# Designing a minibinder against the flagellar secretion chaperone FliS

Target sequence: MQIRRGAQAYARVGLETAVMSASPHQLIVLLFDGLDKAILQARWAIEQGDIAMKGAMLSKAIAIIDEGLRAALDVEKGVIGEDLERLYAYMSHSLVKVNASNDLDLLGHVEQLAGDIGGAWRAIAPGA

Starting binder: SEIDRILKNFDKNLNSIKSLTPEQKKELRKILKHVLEYIFEHKDNPEKFFEENFKDFSKKGIEKFILKYFDPEEVLESLRKSKQ

Folding the sequences together gives this model.
């Protein structure tokens, strides 16, 4: 029997425990950290003309937004859920446009939005 | 205020985005302001934000996504430094 699928599964003895022990807040911050990094890597890829890396990093950023952030959100129950959904949808759709256009101004705009929202989440972290 | 600083920088960024009308820029700014205000209102109880706006069991969905798509060493480092 092969152990868990994917090369990363073998080195993950402590990873699953750490992730399962993390607070919901820590997990949201992780998603924004990953999003910020993917956008930065997409910018670098566009500047270098690396089409494959651009596509990969923009796809990763879009997945973080759509499958991580939006999928968790309860737009019908939540007090701010409709506004968050609208921001996330705008960011995701804009990244699709960046992939087609290489528009670095639009990418920078999405980068700023991700930083503002993620920064607010980080700023309310419990305990110093 | 921190929100005022964020919105001032956001306004500068919006100047370069020609695909949005002035009304769309105003609406986007209004939405961002509402979101930021709401997040900061939960500074003493971020768990309440989660309870108010996230689906039941959404934590498990986020966990699965992170375990599937994120680099393990980066995740572990981030969780160790969660307060730094």
């Amino acid at each position: 029997m092969q152990i868990r699928r994917g090369a990363q599964a073998y080195a993950r003895v402590g990873l699953e425990t750490a992730v399962m022990s993390a607070s919901p807040h820590q997990l949201i911050v992780l998603l924004f950290d990953g999003l910020d990094k993917a956008i930065l890597q997409a910018r670098w890829a566009i500047e270098q003309g690396d089409i494959a890396m651009k596509g990969a990093m923009l796809s990763k950023a879009i997945a973080i937004i759509d499958e991580g952030l939006r999928a968790a959100l309860d737009v019908e129950k939540g007090v701010i859920g409709e506004d968050l959904e609208r921001l996330y949808a705008y960011m995701s759709h804009s990244l699709v446009k960046v992939n087609a256009s290489n528009d670095l101004d639009l990418l920078g705009h999405v980068e700023q939005l991700a930083g503002d929202i993620g920064g607010a989440w980080r700023a309310i972290a419990p305990g110093a | 205020s921190e929100i005022d600083r964020i919105l001032k920088n956001f306004d500068k960024n919006l100047n370069s985005i020609k695909s949005l009308t002035p009304e769309q820029k105003k609406e986007l700014r209004k939405i961002l302001k509402h979101v930021l205000e709401y997040i900061f209102e939960h500074k003493d109880n971020p768990e309440k934000f989660f309870e108010e706006n996230f689906k039941d069991f959404s934590k498990k969905g986020i966990e699965k996504f992170i375990l599937k798509y994120f680099d393990p060493e980066e995740v572990l480092e981030s969780l160790r430094k969660s307060k730094q």

All structures and effects described here came from prediction rather than measurement, and real binding may differ.

## Round 1

The binder mutations p.Pro46Leu, p.Phe50Val and p.Leu67Glu ranked worse than the starting design, which remained the current lead. In helix 4, Leu67 had rested against target Leu15, Glu16 and Val19, with a backbone hydrogen bond to Arg12. Glutamate kept only Leu15, and its charge may have suited this largely nonpolar patch poorly. In helix 3, Leu46 added target Ile124, while the smaller Val50 still met target Pro24.

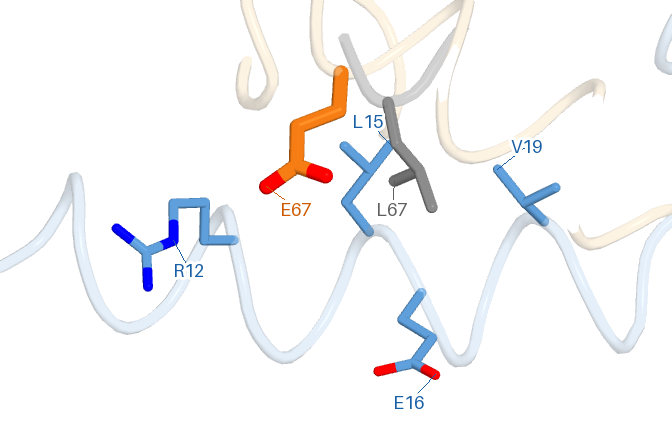
The p.Leu67Glu site beside target Arg12, Leu15, Glu16 and Val19, with the old side chain in gray, the new one in orange and target residues in blue. Here and below, any dashes link polar atoms that lie close in one sampled model; the text counts only contacts that most of the models share.

## Round 2

Together, p.Phe10Tyr, p.Phe54Leu and p.Lys83Arg were predicted to be neutral and were not kept. Tyr10 in helix 1 preserved contact with target His109 and Leu113, adding a hydrogen bond to the histidine. Loop residue Leu54 exchanged target Ile28 for Leu73 while retaining Ala72, and binder Arg83 only grazed the target. Each mutation conserved the side chain's general character, which probably explained the tolerance.

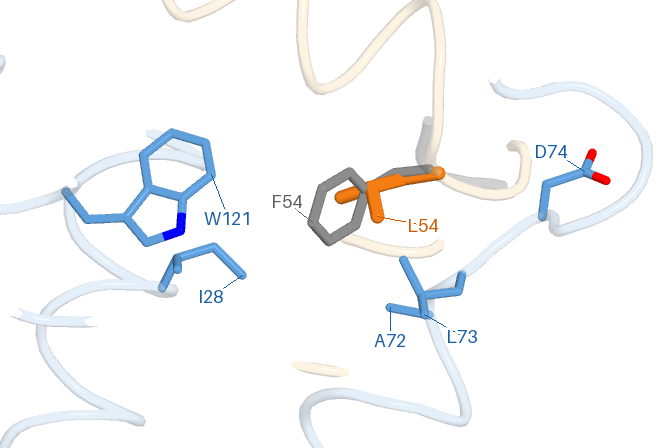
The p.Phe54Leu mutation near target Ile28, Ala72, Leu73 and Trp121.

## Round 3

The combination of p.Leu36Ile, p.Asp56Asn and p.Leu76Gln was predicted to destabilize the complex and was discarded. Removing the charge from binder loop residue 56 broke its salt bridge to target Lys77. In helix 5, polar Gln76 gave up the leucine's contact with target Leu15, a plausible hydrophobic cost. Binder residue 36 stayed at the margin of the interface.

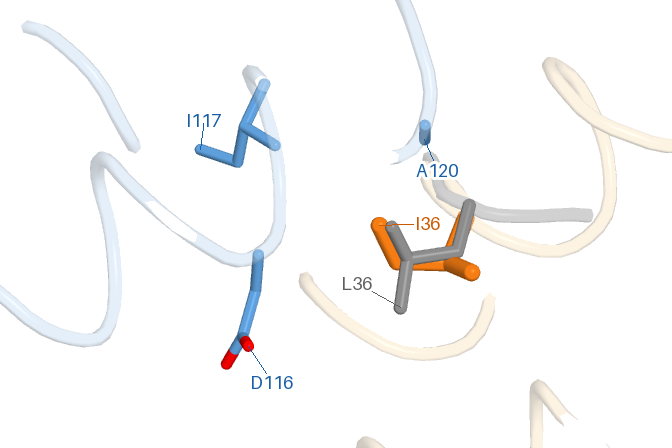
The p.Leu36Ile mutation beside target Asp116, Ile117 and Ala120.

## Round 4

A variant carrying p.Val35Ala, p.Phe49Trp and p.Asp71Glu ranked about level with the current lead and did not replace it. Shortening Val35 in helix 2 loosened its contacts with target Ile80, Asp83, Leu84 and Leu87. Binder Trp49 kept target Trp121 but traded Ile80 and Leu84 for His25 and Ile28, while binder residue 71 stayed clear of the target. Either these changes mattered little or their effects canceled.

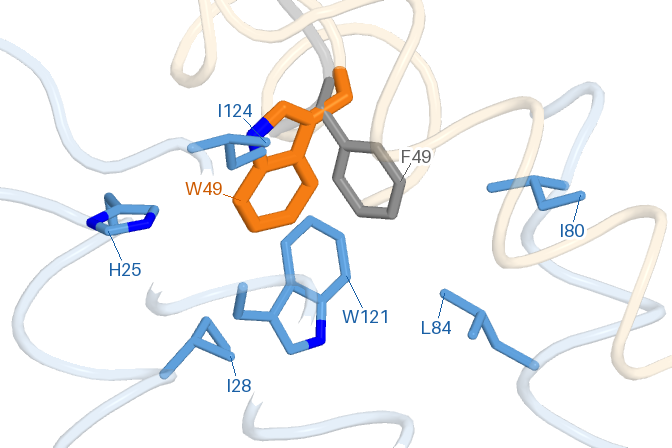
The p.Phe49Trp mutation among target His25, Ile28, Ile80, Leu84 and Trp121.

## Round 5

With p.Ile31Leu, p.Leu32Phe and p.Phe65Tyr, the design ranked far worse, and the current lead stood. In helix 4, Phe65 had lain against target Leu31, Ala63, Ile64, Glu67 and Gly68. Tyrosine lost the glycine contact and gained no hydrogen bond for its hydroxyl. In helix 2, Leu31 kept the same partners, and the bulkier Phe32 reached target Asp116 as well as Leu113. Crowding was possible, but these modest contact changes did not explain so large a decline.

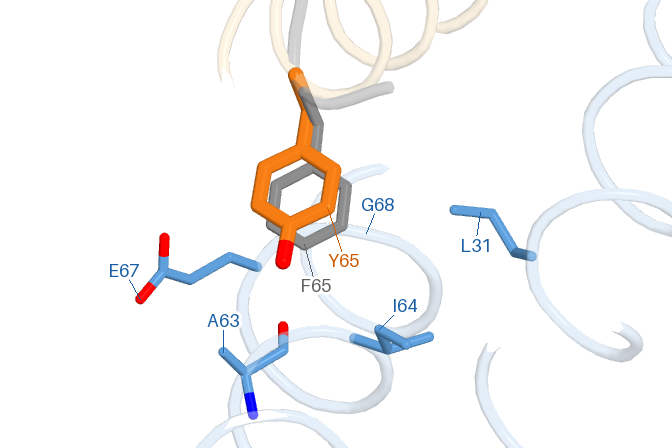
The p.Phe65Tyr mutation against target Leu31, Ala63, Ile64, Glu67 and Gly68.

## Round 6

The mutations p.Ile31Pro, p.Phe70Tyr and p.Glu74Ala were predicted to be deleterious and were dropped. Proline, which lacks a backbone amide hydrogen, may have distorted binder helix 2: residue 31 lost target Arg86, and binder Glu27 lost its salt bridge to that arginine. Ala74 in helix 5 could not pair with target Lys37. Loop residue Tyr70 gained hydrogen bonds to the backbone of target Leu30 and Leu31, without rescuing the combination.

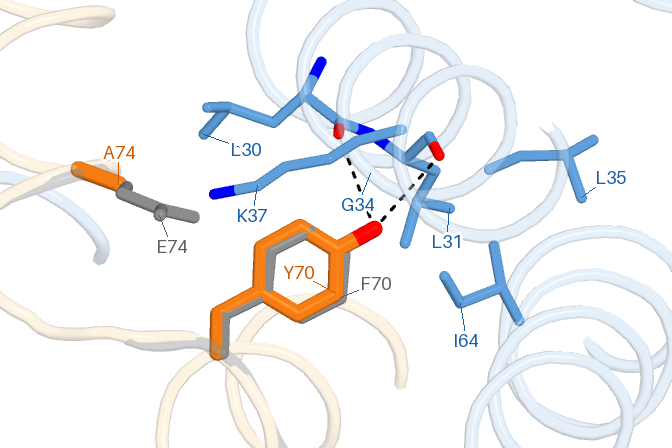
The p.Phe70Tyr and p.Glu74Ala mutations near target Leu30, Leu31, Gly34, Lys37 and Ile64.

## Round 7

Introducing p.Ile17Met, p.Phe50Gln and p.Ser82Asp was predicted to destabilize the complex strongly, so none was retained. In helix 5, Asp82 lost the serine's hydrogen bond to target Gln26. Binder Gln50 still met target Pro24, but offered a polar amide where an aromatic ring had been. Loop residue Met17 kept target Leu106 and His109 and added Asp105, although binder Leu14 lost His109. No single cause could be isolated.

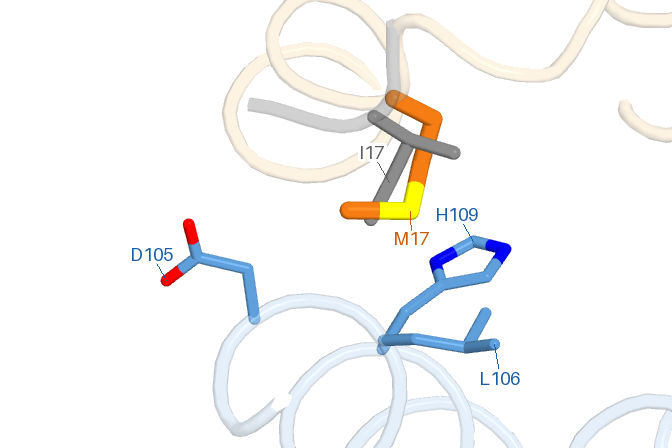
The p.Ile17Met mutation beside target Asp105, Leu106 and His109.

## Round 8

The set p.Phe49Tyr, p.Glu52Asp and p.Phe70Ile ranked worse, leaving the current lead unchanged. The binder's Phe70 ring had spanned target Leu31, Gly34 and Ile64, whereas the shorter, branched isoleucine reached only Leu30. This lost coverage seemed the likeliest cost, since binder Tyr49 kept its predecessor's partners and binder Asp52 gained a backbone hydrogen bond with target Gly78.

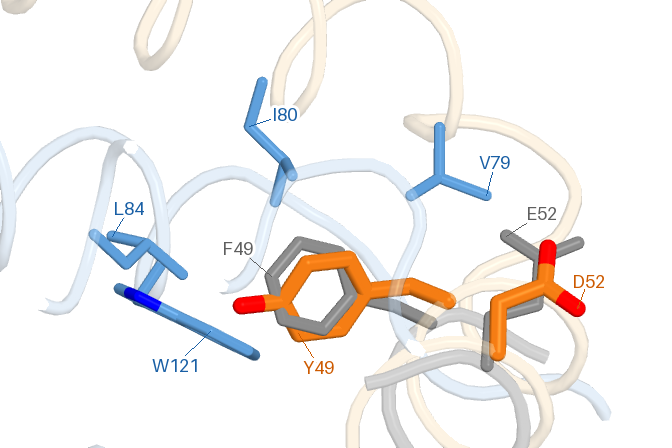
The p.Phe49Tyr and p.Glu52Asp mutations near target Val79, Ile80, Leu84 and Trp121.

## Round 9

The mutations p.Asn13Ser, p.Ile17Gln and p.Ser82Gln ranked better, and all three passed into the new current lead. Binder Gln82 hydrogen-bonded to the backbone of target Gln26 and extended to Val29; its length plausibly let it combine polar and nonpolar contacts. Ser13 in helix 1 kept a hydrogen bond to target His109 with less bulk, and binder Gln17 retained target Leu106 and His109.

Elsewhere, binder Glu74 switched its salt bridge from target Lys37 to Lys60. The bridge from binder Asp56 to target Lys77 disappeared, suggesting that it was dispensable.

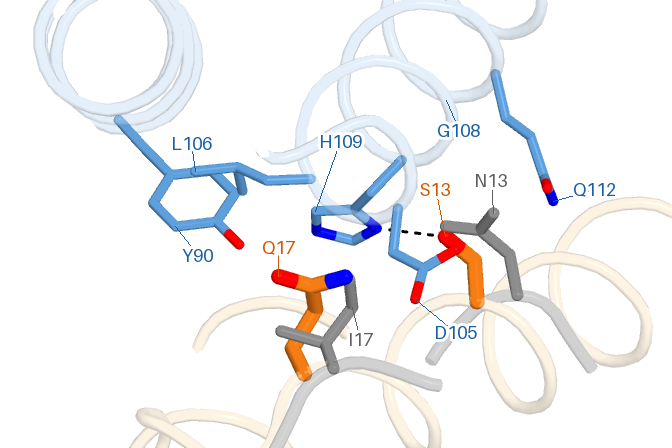
The p.Ile17Gln and p.Asn13Ser mutations near target Asp105, Leu106, His109 and Gln112.

## Round 10

Applied to this lead, p.Lys43Tyr, p.Phe50Met and p.Phe54Glu were predicted to be deleterious and were set aside. Binder Phe50 had by now engaged target Pro24, His25, Ile28 and Trp121, of which methionine kept only Pro24 and Ile28. Binder Glu54 lost target Ile28 and Leu73 and brought a charge to a hydrophobic surface. These losses apparently outweighed the closer contact of loop residue Tyr43 with target Ile124.

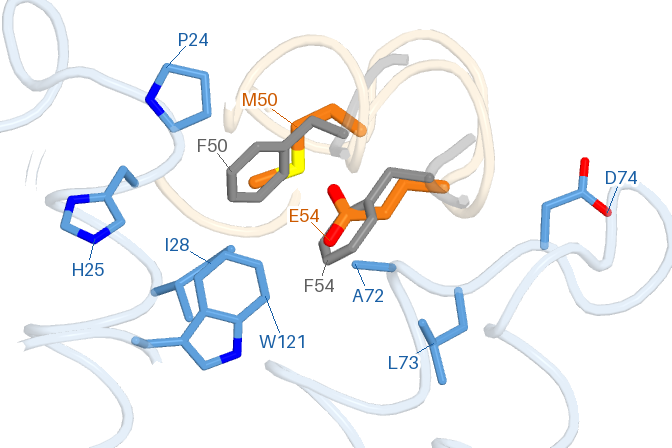
The p.Phe54Glu and p.Phe50Met mutations among target Pro24, His25, Ile28, Ala72, Leu73 and Trp121.

## Round 11

Combining p.Glu51Asp, p.Phe54Ile and p.Ile66Val was predicted to destabilize the complex, and the current lead was retained. In helix 4, the shorter Val66 kept target Leu30 but no longer reached Leu27 or Leu31. Binder Ile54 lost target Ile28, and binder residues 51 and 54 both lost backbone hydrogen bonds to target Lys77. Because Leu54 had also lost Ile28 in a neutral round, that loss alone seemed an insufficient explanation.

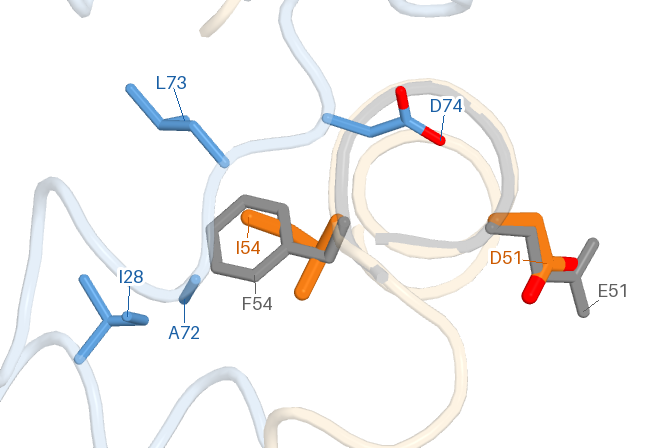
The p.Phe54Ile and p.Glu51Asp mutations, with target Ile28, Ala72, Leu73 and Asp74.

## Round 12

The predicted effect of p.Ile6Met, p.His34Ser and p.Gln84Glu was neutral, and they were not carried forward. Met6 in helix 1 met target Asp116 as isoleucine had. Residue 34 in helix 2 only brushed target Ile80 and Asp83 in either form, and the binder's terminal residue 84 made no lasting contact. These peripheral positions appeared to have little at stake.

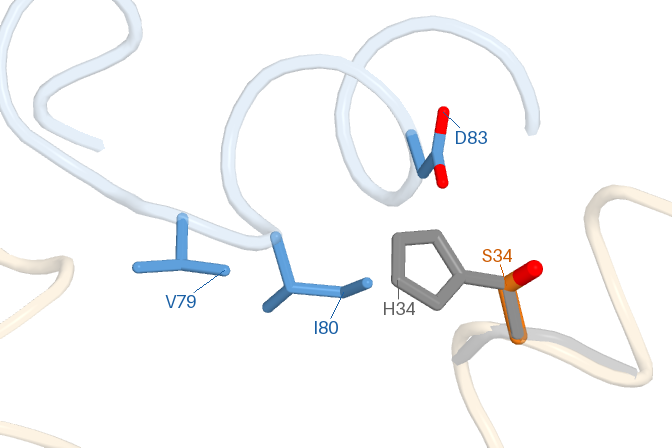
The p.His34Ser mutation beside target Val79, Ile80 and Asp83.

## Round 13

The variant with p.Asn53Ser, p.Phe54Ala and p.Gln82Asn ranked worse and was rejected. Each side chain became shorter. At the end of helix 3, Ser53 kept a backbone hydrogen bond with target Asp74 but lost the asparagine's bonds to the backbone of Ile80 and Gly81. Binder Ala54 gave up target Ile28, Ala72 and Leu73, while binder Asn82 kept target Val29 but lost Gln26. Insufficient reach was a reasonable interpretation, though the costs could not be separated.

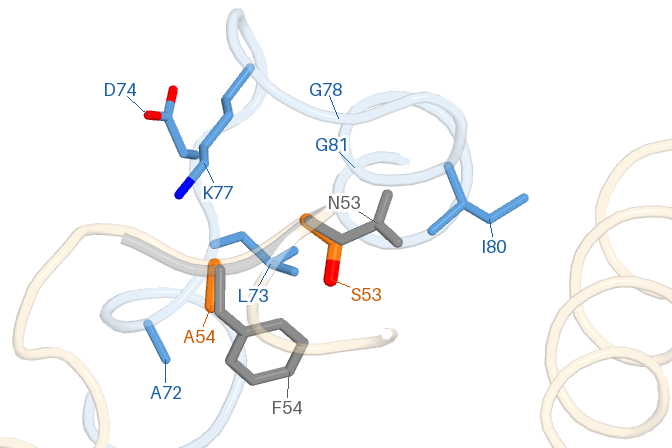
The p.Asn53Ser and p.Phe54Ala mutations near target Ala72, Leu73, Asp74, Ile80 and Gly81.

## Round 14

Together, p.Leu32Thr, p.Ser58Gln and p.Glu63Ile were predicted to be deleterious, so the current lead stayed. Smaller and more polar, binder Thr32 largely withdrew from target Leu113. In helix 4, Gln58 still met target Ala72, and Ile63 still met Val19 and Met20. However, binder residues 53 to 55 lost hydrogen bonds to target Gly81, Lys77 and Ala71, hinting that this stretch had shifted.

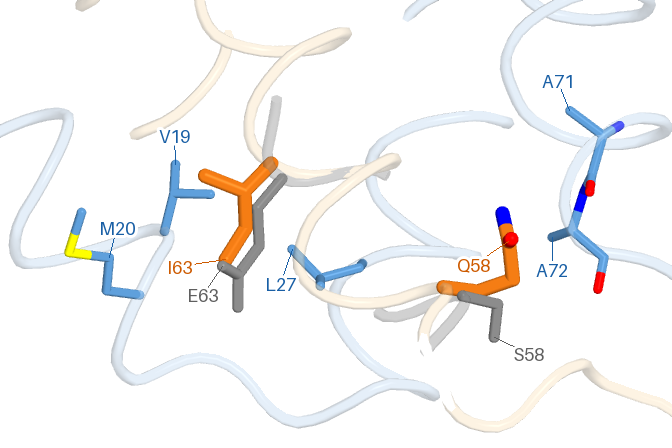
The p.Glu63Ile and p.Ser58Gln mutations near target Val19, Met20, Ala71 and Ala72.

## Round 15

The mutations p.Glu51Leu, p.Glu52Gln and p.Phe65Asp ranked worse and were not adopted. Binder Asp65 surrendered the ring's broad contact with target Leu31 and the Ala63 to Gly68 stretch, and placed a negative charge close to target Glu67. Lost hydrophobic burial and charge repulsion probably both contributed. In helix 3, Leu51 lost a backbone hydrogen bond to target Lys77, and Gln52 remained peripheral.

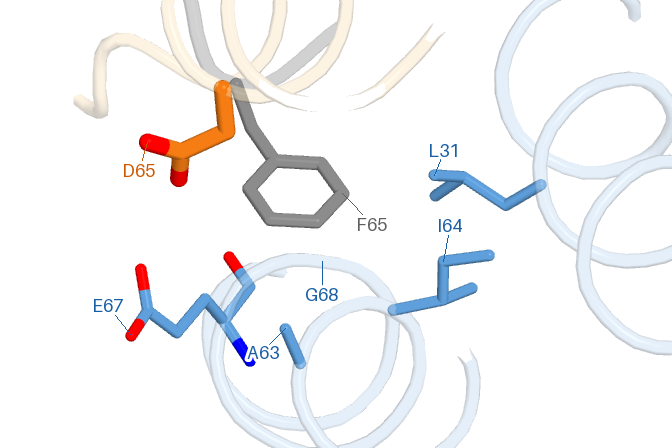
The p.Phe65Asp mutation against target Leu31, Ala63, Ile64, Glu67 and Gly68.

## Round 16

The combination of p.Asn9Ser, p.Asp44Gly and p.Phe49Ala was predicted to stabilize the complex and became the current lead. Ser9 in helix 1 added a side-chain hydrogen bond to target Gln112. Loop residue Gly44 formed a backbone hydrogen bond with target Ile124, where aspartate had made no lasting contact, perhaps because glycine permits more backbone conformations.

Binder Ala49 kept target Trp121 but released Ile80 and Leu84, while binder Glu52 and Asn53 settled against target Val79 and Gly78, respectively. The ring at position 49 thus appeared unnecessary, although its removal was never tested alone.

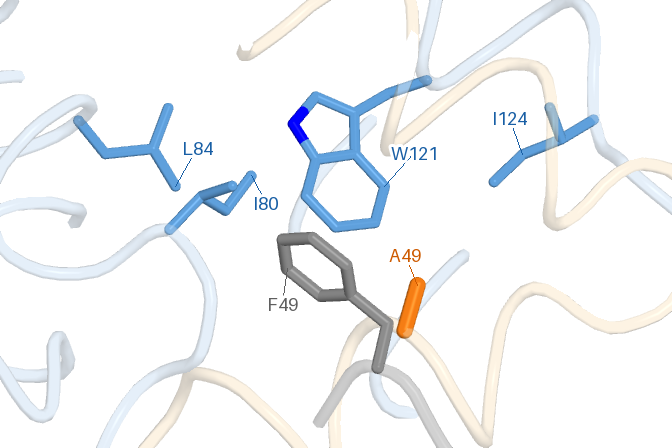
The p.Phe49Ala mutation among target Ile80, Leu84, Trp121 and Ile124.

## Round 17

Adding p.Ser13Glu, p.Leu32Ile and p.Ile39Arg was predicted to be strongly deleterious, and the current lead was kept. In helix 2, Arg39 lost target Trp121 and put a charge among nonpolar Ala120, Ala123 and Ile124 without forming a salt bridge. Binder Ile32 exchanged target Leu113 for Asp116, and binder Val35 lost target Asp83 and Leu87, suggesting that the helix sat less well. Binder Glu13 contacted target His109 and Gln112, but binder Ser9 lost its side-chain bond to the latter.

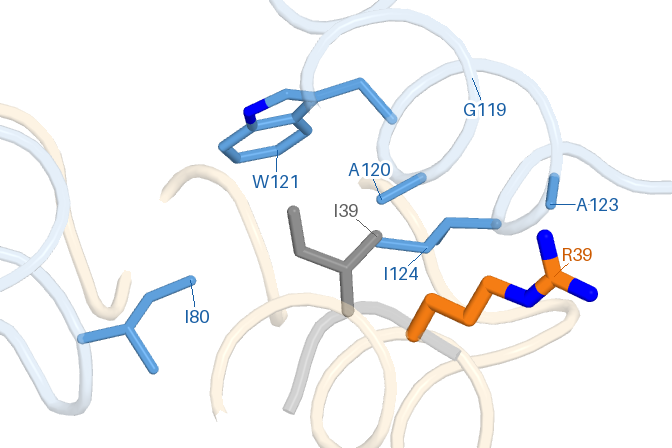
The p.Ile39Arg mutation near target Ala120, Trp121, Ala123 and Ile124.

## The final design

The best design came from round 16. It ranked far better than the start and had a confidently predicted interface, carrying p.Asn9Ser, p.Asn13Ser, p.Ile17Gln, p.Asp44Gly, p.Phe49Ala and p.Ser82Gln.

Final binder: SEIDRILKSFDKSLNSQKSLTPEQKKELRKILKHVLEYIFEHKGNPEKAFEENFKDFSKKGIEKFILKYFDPEEVLESLRKQKQ

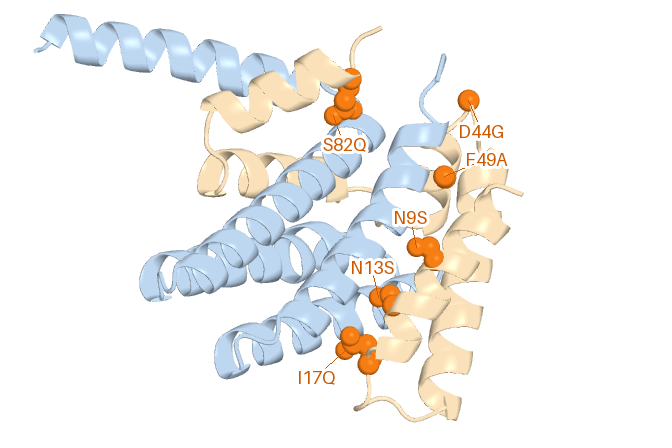
The whole final complex, with the target in pale blue, the binder in pale orange and side chains that differ from the start as orange spheres.

## What FliS wanted from a binder

The predictions favored preserving a broad hydrophobic interface, although grouped mutations left individual contributions uncertain. Binder Ile62, Phe65, Ile66, Leu67, Phe70 and Leu76 covered the surface around target Leu15, Leu27, Leu30, Leu31 and Ile64. Binder Ile31, Leu32 and Ile39 met target Leu87, Leu113 and Trp121, respectively, and binder Phe50 and Phe54 converged on target Ile28. Every variant altering binder position 32, 50, 65 or 70 ranked worse, whereas leucine was tolerated at 54 and alanine at 49.

Around this core, the predictions favored uncharged hydrogen-bonding residues of suitable length in the binder: serine at 9 and 13 for target Gln112 and His109, and glutamine at 17 and 82 and asparagine at 53 for the target backbone. Glycine at 44 accompanied a further backbone bond. They disfavored charges at the binder's hydrophobic positions 39, 54, 65 and 67, proline within helix 2, and shorter side chains at 53, 66 and 70.